# Side-chain recognition between a minibinder and a SET domain methyltransferase

The target is a SET domain-containing protein-lysine N-methyltransferase from Saprospirales.

Target sequence: MSLQQAPIFVAYSEVHGKGVFAGRDIEVGEVIEVCPIILFPKDQLADVRKTVLDDYYFDWGEHGEWFAFCMGYGSFYNHSYEPNAEYGMDFDAQTIDFYCIKPIAAGDEILINYNGEADNKEIVWFMK

Starting binder: ESIWDRMTPAQRALFREVWRKYYPLGDAIKIFLRAVEEYGELVSVEELERRFLEELRRRGLIQ

In silico complex, binder last:
Amino acid sequence: MSLQQAPIFVAYSEVHGKGVFAGRDIEVGEVIEVCPIILFPKDQLADVRKTVLDDYYFDWGEHGEWFAFCMGYGSFYNHSYEPNAEYGMDFDAQTIDFYCIKPIAAGDEILINYNGEADNKEIVWFMK
Amino acid sequence: ESIWDRMTPAQRALFREVWRKYYPLGDAIKIFLRAVEEYGELVSVEELERRFLEELRRRGLIQ
Repeated sequence: MSLQQAPIFVAYSEVHGKGVFAGRDIEVGEVIEVCPIILFPKDQLADVRKTVLDDYYFDWGEHGEWFAFCMGYGSFYNHSYEPNAEYGMDFDAQTIDFYCIKPIAAGDEILINYNGEADNKEIVWFMK
Repeated sequence: ESIWDRMTPAQRALFREVWRKYYPLGDAIKIFLRAVEEYGELVSVEELERRFLEELRRRGLIQ
């Protein structure tokens, strides 16, 4: 299977630190990035949380036994409650897949909802 | 206003399922989005899915 991905780049964001930006116009439904992950088990979480990496892991699954670092640019996407992208986990491929839900113009920042689904309005941890 | 903004919560849930299952298959996602645009407000989400799957079968993209 050939994975087509949009050209994307990292730059400083007005939202938070670095962010991921579109290198061309991206249409709804298009793959933005398919990111392989590095899994780590729950018993390493306390050590991870002592480092700068505390801000960058994802829960992996629903049971709190596994966590993931998203490779590629996957940990640089910034949060919005009005995102133009979503992500999903592929447990078989062990990837986190980012895809477009609202048209993104070349040069615009690609934003996700850190709660997962674009319409989830729960307060994210860094805004409390 | 994008097509995503016009989707109901049920249609968005279906879109996520469709994307996960079919995004590598030719024009499957474009076919789904066209179906939402053309008759998403006229039929239930269950009928939308049924028509989408029929179209994929008609095109030989699934069995």

All structures and binding effects here are predicted rather than measured, and may be mistaken.

## The first helix and its flanking loops

Incorporating p.Arg20Thr and p.Pro24Glu into the starting binder, the initial template, is predicted to reduce affinity sharply. Binder Arg20 and Pro24 only graze target Met89 and Met1, respectively, yet the variant has no reliable bound structure. Such light contacts do not explain the loss.

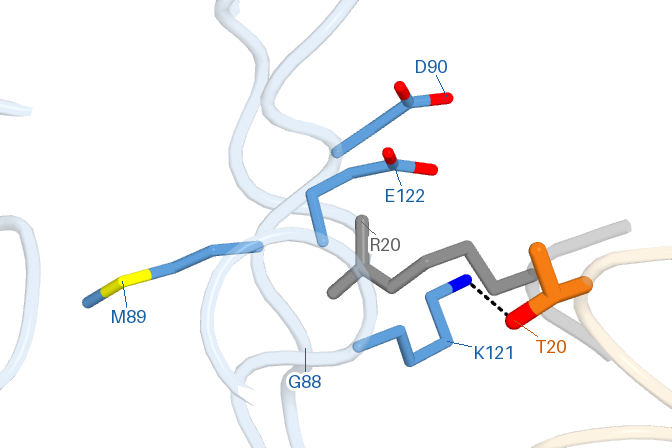
Binder p.Arg20Thr, with the old side chain gray, the new one orange, and target residues including Gly88, Met89 and Asp90 blue. Only one of the repeated predictions is pictured each time, with dashes for its possible hydrogen bonds; the text counts only contacts that most of the models share.

The binder receives p.Ile3Val, p.Arg12Tyr, p.Arg16Gln and p.Arg20Thr. The predicted outcome for binding is a steep decline. In the template, Arg12 forms a salt bridge with target Asp119, and Arg16 with target Glu86 and Asp119. Neutral replacements probably leave this acidic patch without countercharges.

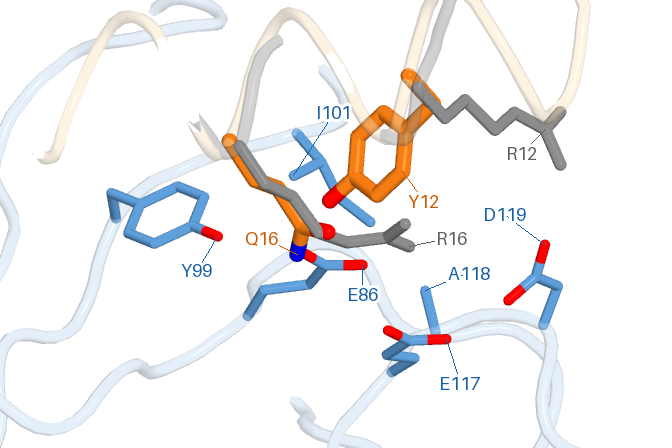
Binder p.Arg16Gln and p.Arg12Tyr, overlaid on the template's pose, with target Glu86, Glu117 and Asp119.

The combination of p.Arg12Lys, p.Phe15His, p.Arg16Met and p.Tyr23Leu badly hurts modelled binding. Template Phe15 rests against target Tyr99, and Tyr23 against target Leu3 and Val31. Both aromatic contacts are altered as binder position 16 loses its charge, so the causes cannot be separated.

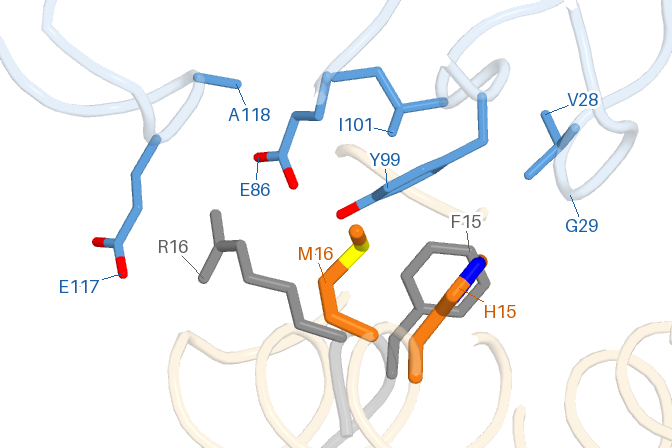
Binder p.Arg16Met and p.Phe15His, overlaid on the template's pose, with target Val28, Glu86 and Tyr99.

Together, p.Arg16Glu and p.Ile29Val in the binder are expected to lower affinity greatly. Glutamate would face the target carboxylates that Arg16 pairs with, suggesting repulsion. Shortening binder Ile29, which lies against target Gly29, may also contribute.

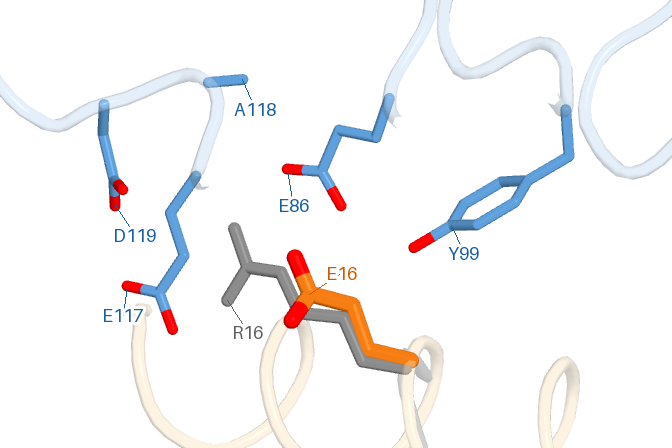
Binder p.Arg16Glu, overlaid on the template's pose, with target Glu86, Glu117 and Asp119.

Incorporating p.Arg16Gln alone is predicted to reduce affinity severely. Glutamine can donate hydrogen bonds but cannot replace the salt bridges to target Glu86 and Asp119. This isolated substitution suggests that the site depends on arginine's charge, its reach, or both.

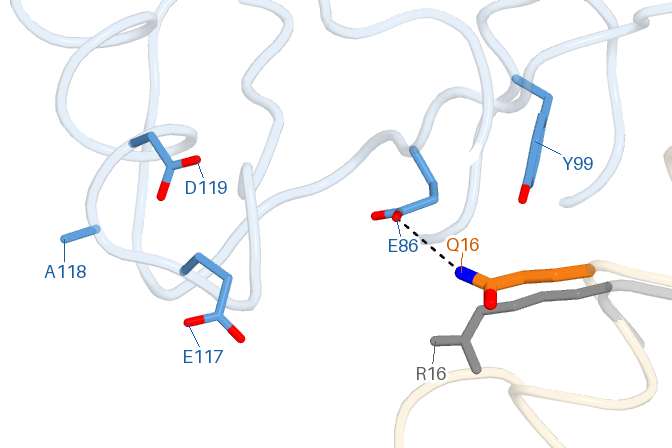
Binder p.Arg16Gln beside target Glu86, Tyr99, Glu117 and Asp119.

A substitution is made in the binder's N-terminal loop: p.Trp4Tyr. The computed outcome for binding is essentially no change, and the template keeps Trp4. Tyrosine preserves the packing against target Glu86, Ile101 and Ala118, loses that against Lys102, and hydrogen-bonds to Glu86. Binder Ser2 gains a hydrogen bond to the target's Ile101 backbone, and binder Asp5 settles against Lys102, perhaps compensating for the smaller ring.

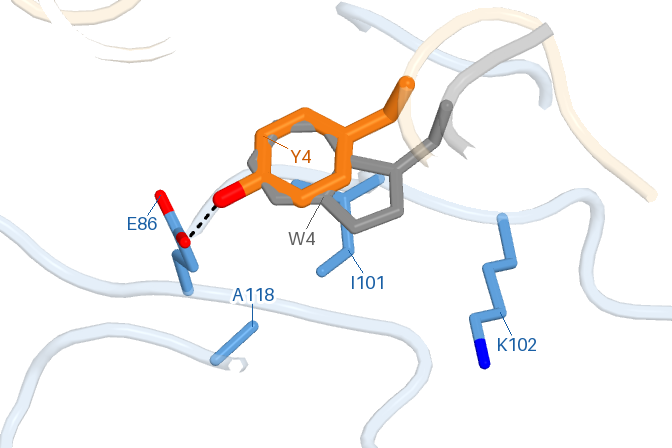
Binder p.Trp4Tyr among target Glu86, Ile101, Lys102 and Ala118.

The pairing of p.Arg16Asn with p.Tyr23Phe greatly hurts predicted binding. Phenylalanine retains a ring for target Leu3 and Val31, whereas short, neutral asparagine forfeits the salt bridges of binder Arg16. That forfeit is the likelier cause, given the glutamine result.

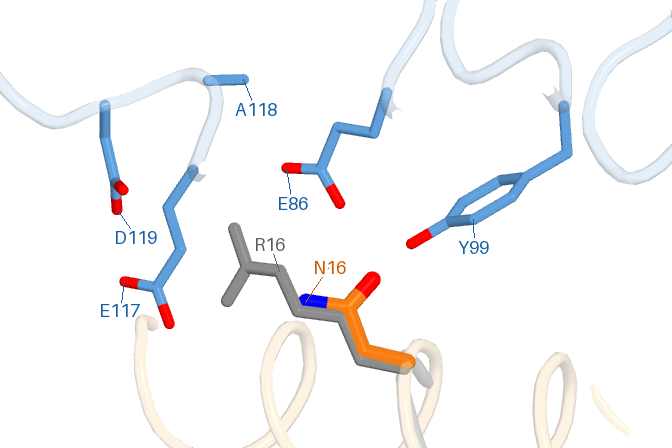
Binder p.Arg16Asn, overlaid on the template's pose, with target Glu86, Glu117 and Asp119.

## Contacts with the target's valines

On the binder's second helix, p.Leu33Trp is expected to lower affinity drastically. Leu33 sits against target Val28, a simple aliphatic pairing. The much larger indole may not fit, although the variant yields no dependable complex in which to check. The starting design remains the template.

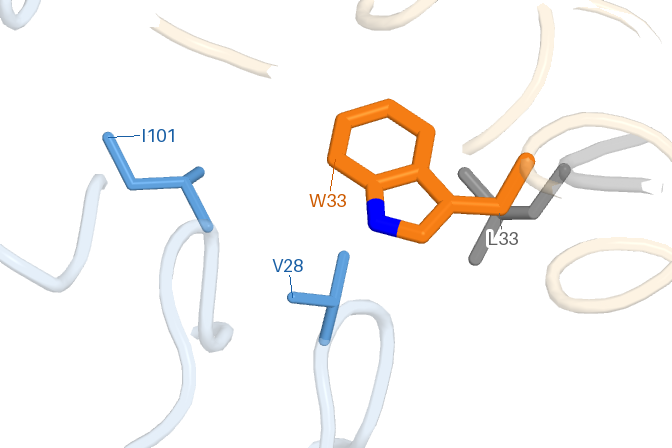
Binder p.Leu33Trp with target Val28 and Ile101.

Incorporating p.Glu17Arg and p.Tyr23Trp is predicted to boost affinity, and this variant becomes the template. Binder Trp23, in the loop after the first helix, keeps tyrosine's contacts with target Leu3 and Val31 and extends to Val34. Binder position 17 has no persistent partner in either form. Wider hydrophobic coverage is a plausible explanation, but the charge reversal could also help.

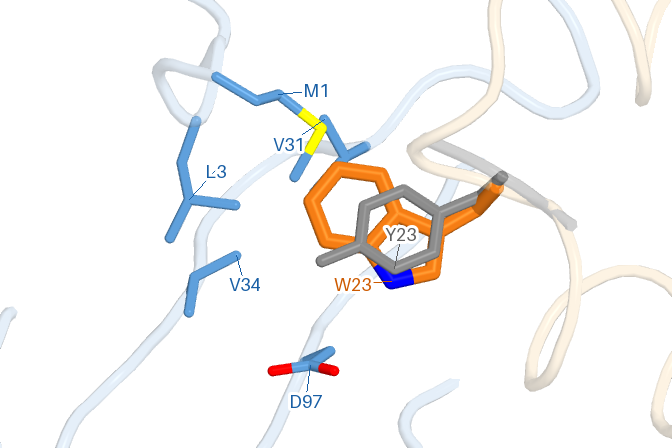
Binder p.Tyr23Trp with target Leu3, Val31 and Val34.

## The acidic surface and its borders

The new template receives p.Arg16Tyr and p.Pro24Phe. The modelled outcome for binding is a large decline. Here binder Arg16 pairs with target Glu86 and Glu117, while Pro24 leans on target Met1. Tyrosine cannot supply those ion pairs, and removing proline may also loosen the loop.

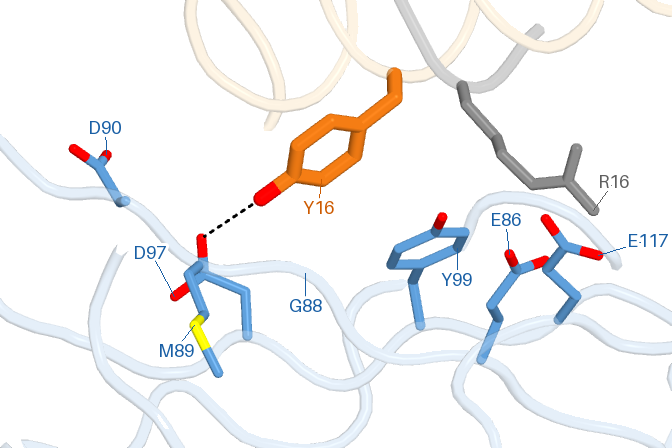
Binder p.Arg16Tyr with target Glu86, Tyr99 and Glu117.

The set of p.Ile3Leu, p.Arg20Ile, p.Pro24Leu and p.Leu33Phe severely hurts computed binding. In this template, Arg20 forms salt bridges with target Asp90 and Asp97 and a hydrogen bond to the Gly88 backbone. An isoleucine side chain can do neither, and phenylalanine may additionally crowd target Val28.

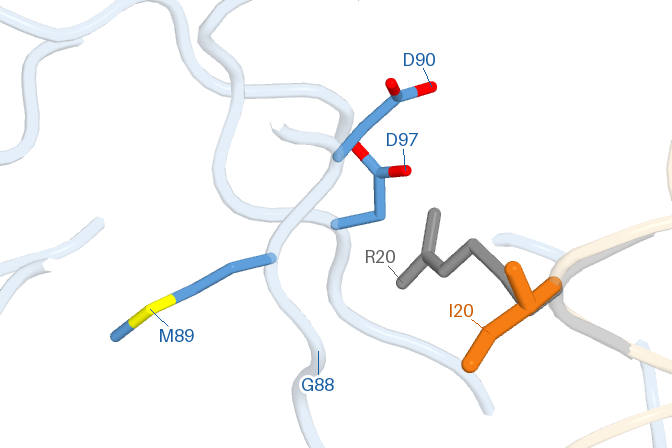
Binder p.Arg20Ile, overlaid on the template's pose, with target Gly88, Asp90 and Asp97.

Together, p.Asp5Glu, p.Arg16Lys, p.Ile29Val and p.Lys30Arg in the binder are expected to lower affinity. Binder Glu5 keeps the salt bridge to target Lys102, and Val29 still meets target Gly29. Binder Arg30 gains a salt bridge to target Glu27, and Ser2 a hydrogen bond to the target's Ile101 backbone. Lys16, however, only brushes the glutamates that arginine engages, suggesting that positive charge alone is insufficient there.

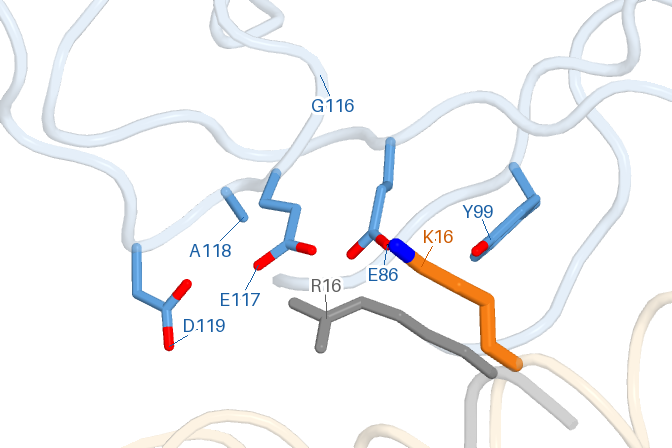
Binder p.Arg16Lys with target Glu86, Tyr99, Gly116 and Glu117.

## The binder's loops

Incorporating p.Val18Ala and p.Trp23Tyr is predicted to reduce affinity. The restored tyrosine touches target Leu3 but loses Val31 and Val34, supporting a role for the larger ring. Binder Val18 makes no lasting target contact, though trimming it could affect the binder's own packing.

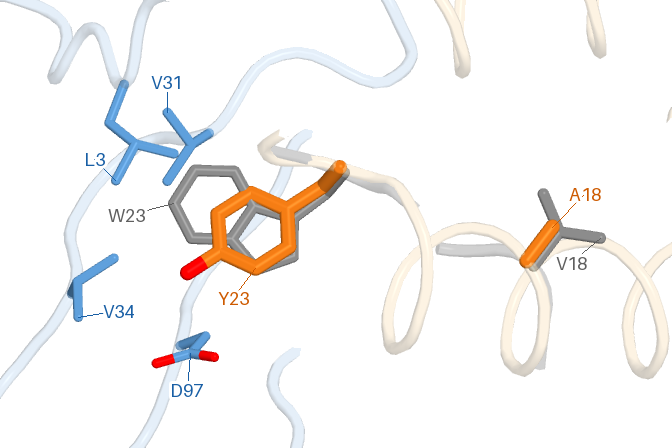
Binder p.Trp23Tyr and p.Val18Ala with target Leu3, Val31 and Val34.

The binder receives p.Glu1Met, p.Trp4Tyr, p.Trp23Arg and p.Leu42Asp. The predicted outcome for binding is a steep decline. Tyr4 is tolerated alone in the starting design, and binder positions 1 and 42 lack steady target partners. Suspicion falls on placing charged arginine against target Leu3, Val31 and Val34, although aspartate might also destabilize the second helix.

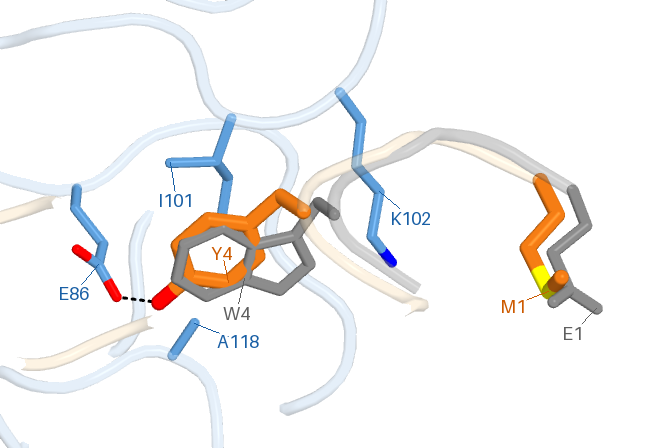
Binder p.Trp4Tyr and p.Glu1Met with target Glu86, Ile101, Lys102 and Ala118.

The p.Ser2Tyr substitution helps modelled binding and joins Arg17 and Trp23 in the template. Serine merely skims the target loop from Ile101 to Pro103, whereas tyrosine lies against Lys102 and Pro103. The lysine's methylene chain and the proline ring probably offer a good seat for an aromatic group. Elsewhere, binder Lys30 gains a salt bridge to target Glu27.

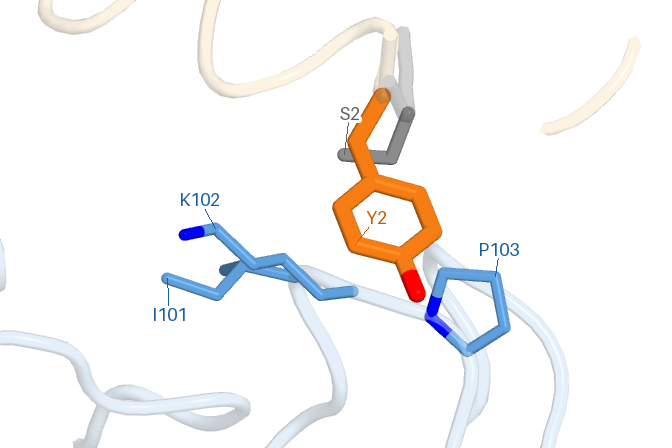
Binder p.Ser2Tyr beside target Ile101, Lys102 and Pro103.

Jointly, p.Trp4Arg and p.Leu33Ile in the binder are expected to lower affinity greatly. Binder Trp4 nestles among target Glu86, Ile101, Lys102 and Ala118. Arginine would remove that aromatic surface and bring positive charge near Lys102. The effect of isoleucine beside target Val28 is not isolated.

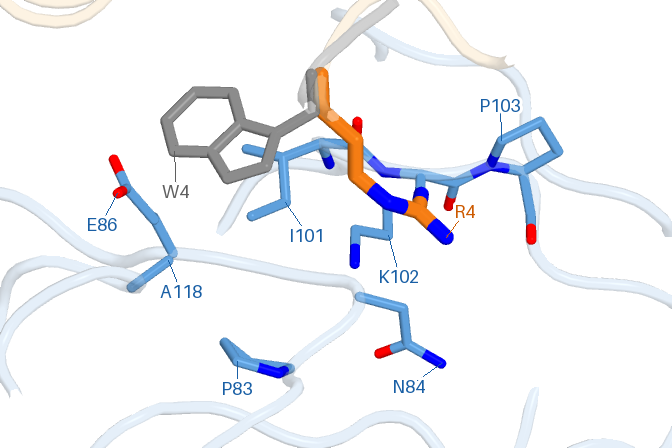
Binder p.Trp4Arg, overlaid on the template's pose, with target Glu86, Ile101, Lys102 and Ala118.

## Helical positions at the rim

Incorporating p.Ala13Glu is predicted to leave affinity about the same, and the template is retained. Binder Ala13 has no stable target contact, while glutamate approaches the like charge of target Glu117. Solvent may screen the repulsion.

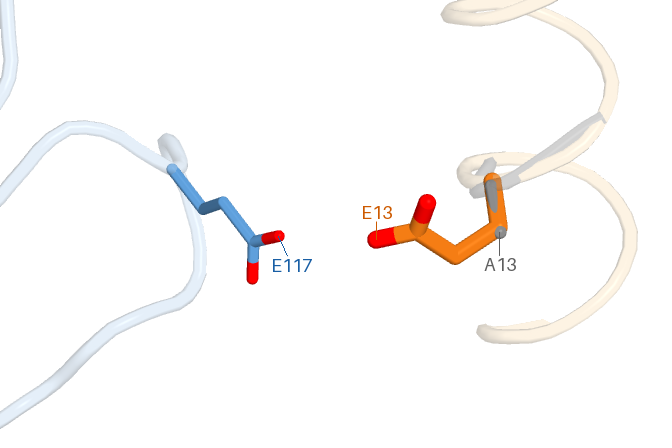
Binder p.Ala13Glu beside target Glu117.

The binder receives p.Ala13Glu, p.Pro24Arg, p.Leu33Val and p.Ala35Leu. The computed outcome for binding is an improvement, and all are carried forward. Binder Val33 touches target Val28 more lightly than leucine does, while binder Phe15 gains contact with it. Glu13 again lies near target Glu117, and binder positions 24 and 35 have no steady partners before or after. Repacking around Val28 may help, but the contacts single out no substitution.

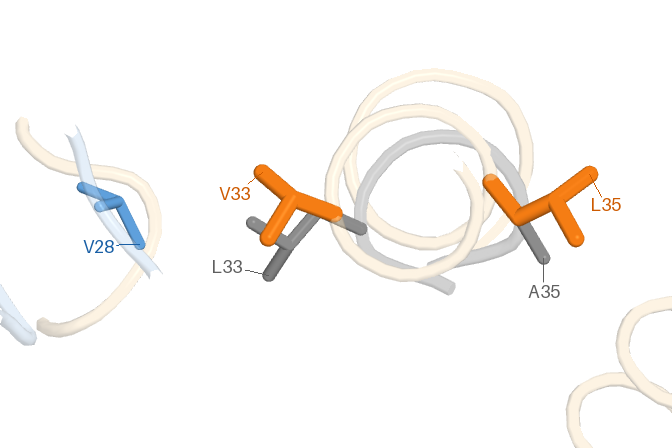
Binder p.Leu33Val and p.Ala35Leu with target Val28.

## The interface as a whole

This last variant is the best overall, with far better predicted binding than the start and a confidently modelled interface. It carries p.Ser2Tyr, p.Ala13Glu, p.Glu17Arg, p.Tyr23Trp, p.Pro24Arg, p.Leu33Val and p.Ala35Leu.

Final binder: EYIWDRMTPAQRELFRRVWRKYWRLGDAIKIFVRLVEEYGELVSVEELERRFLEELRRRGLIQ

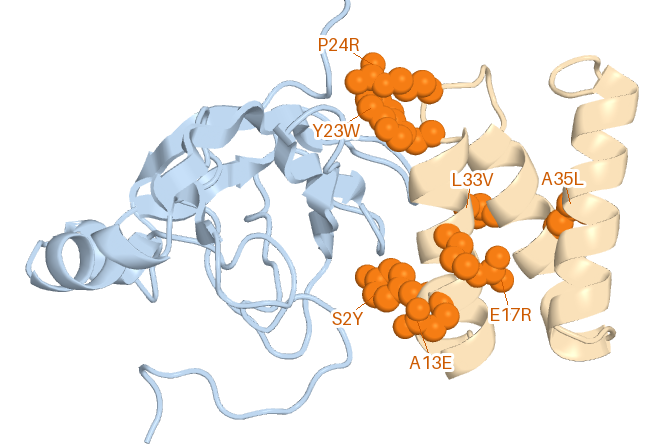
The final complex, with the target pale blue, the binder pale orange, and side chains that differ from the start as orange spheres.

The predictions favor a first helix that presents arginines to the target's carboxylates. Binder Arg16, facing target Glu86 and Asp119, has the strongest support: every variant replacing it fares worse, even with lysine. Binder Arg12 pairs with target Asp119, and Arg20 with target Asp90 and Asp97, though neither is tested alone.

Around these charges, the models favor aromatic binder residues: Tyr2 against target Lys102 and Pro103, tryptophan or tyrosine at position 4 against target Ile101 and Ala118, and Trp23 over target Val31 and Val34. Binder Phe15 contacts target Val28 and Tyr99. Binder Trp19, never varied, covers target Val31, Asp97 and Tyr99 and hydrogen-bonds to the Gly29 backbone. Binder position 33 suits a modest aliphatic residue such as leucine or valine.

The predictions argue most directly against losing Arg16 or placing tryptophan at position 33. Less directly, from combined substitutions, they discourage exchanging the rings at binder positions 4 and 23 for arginine.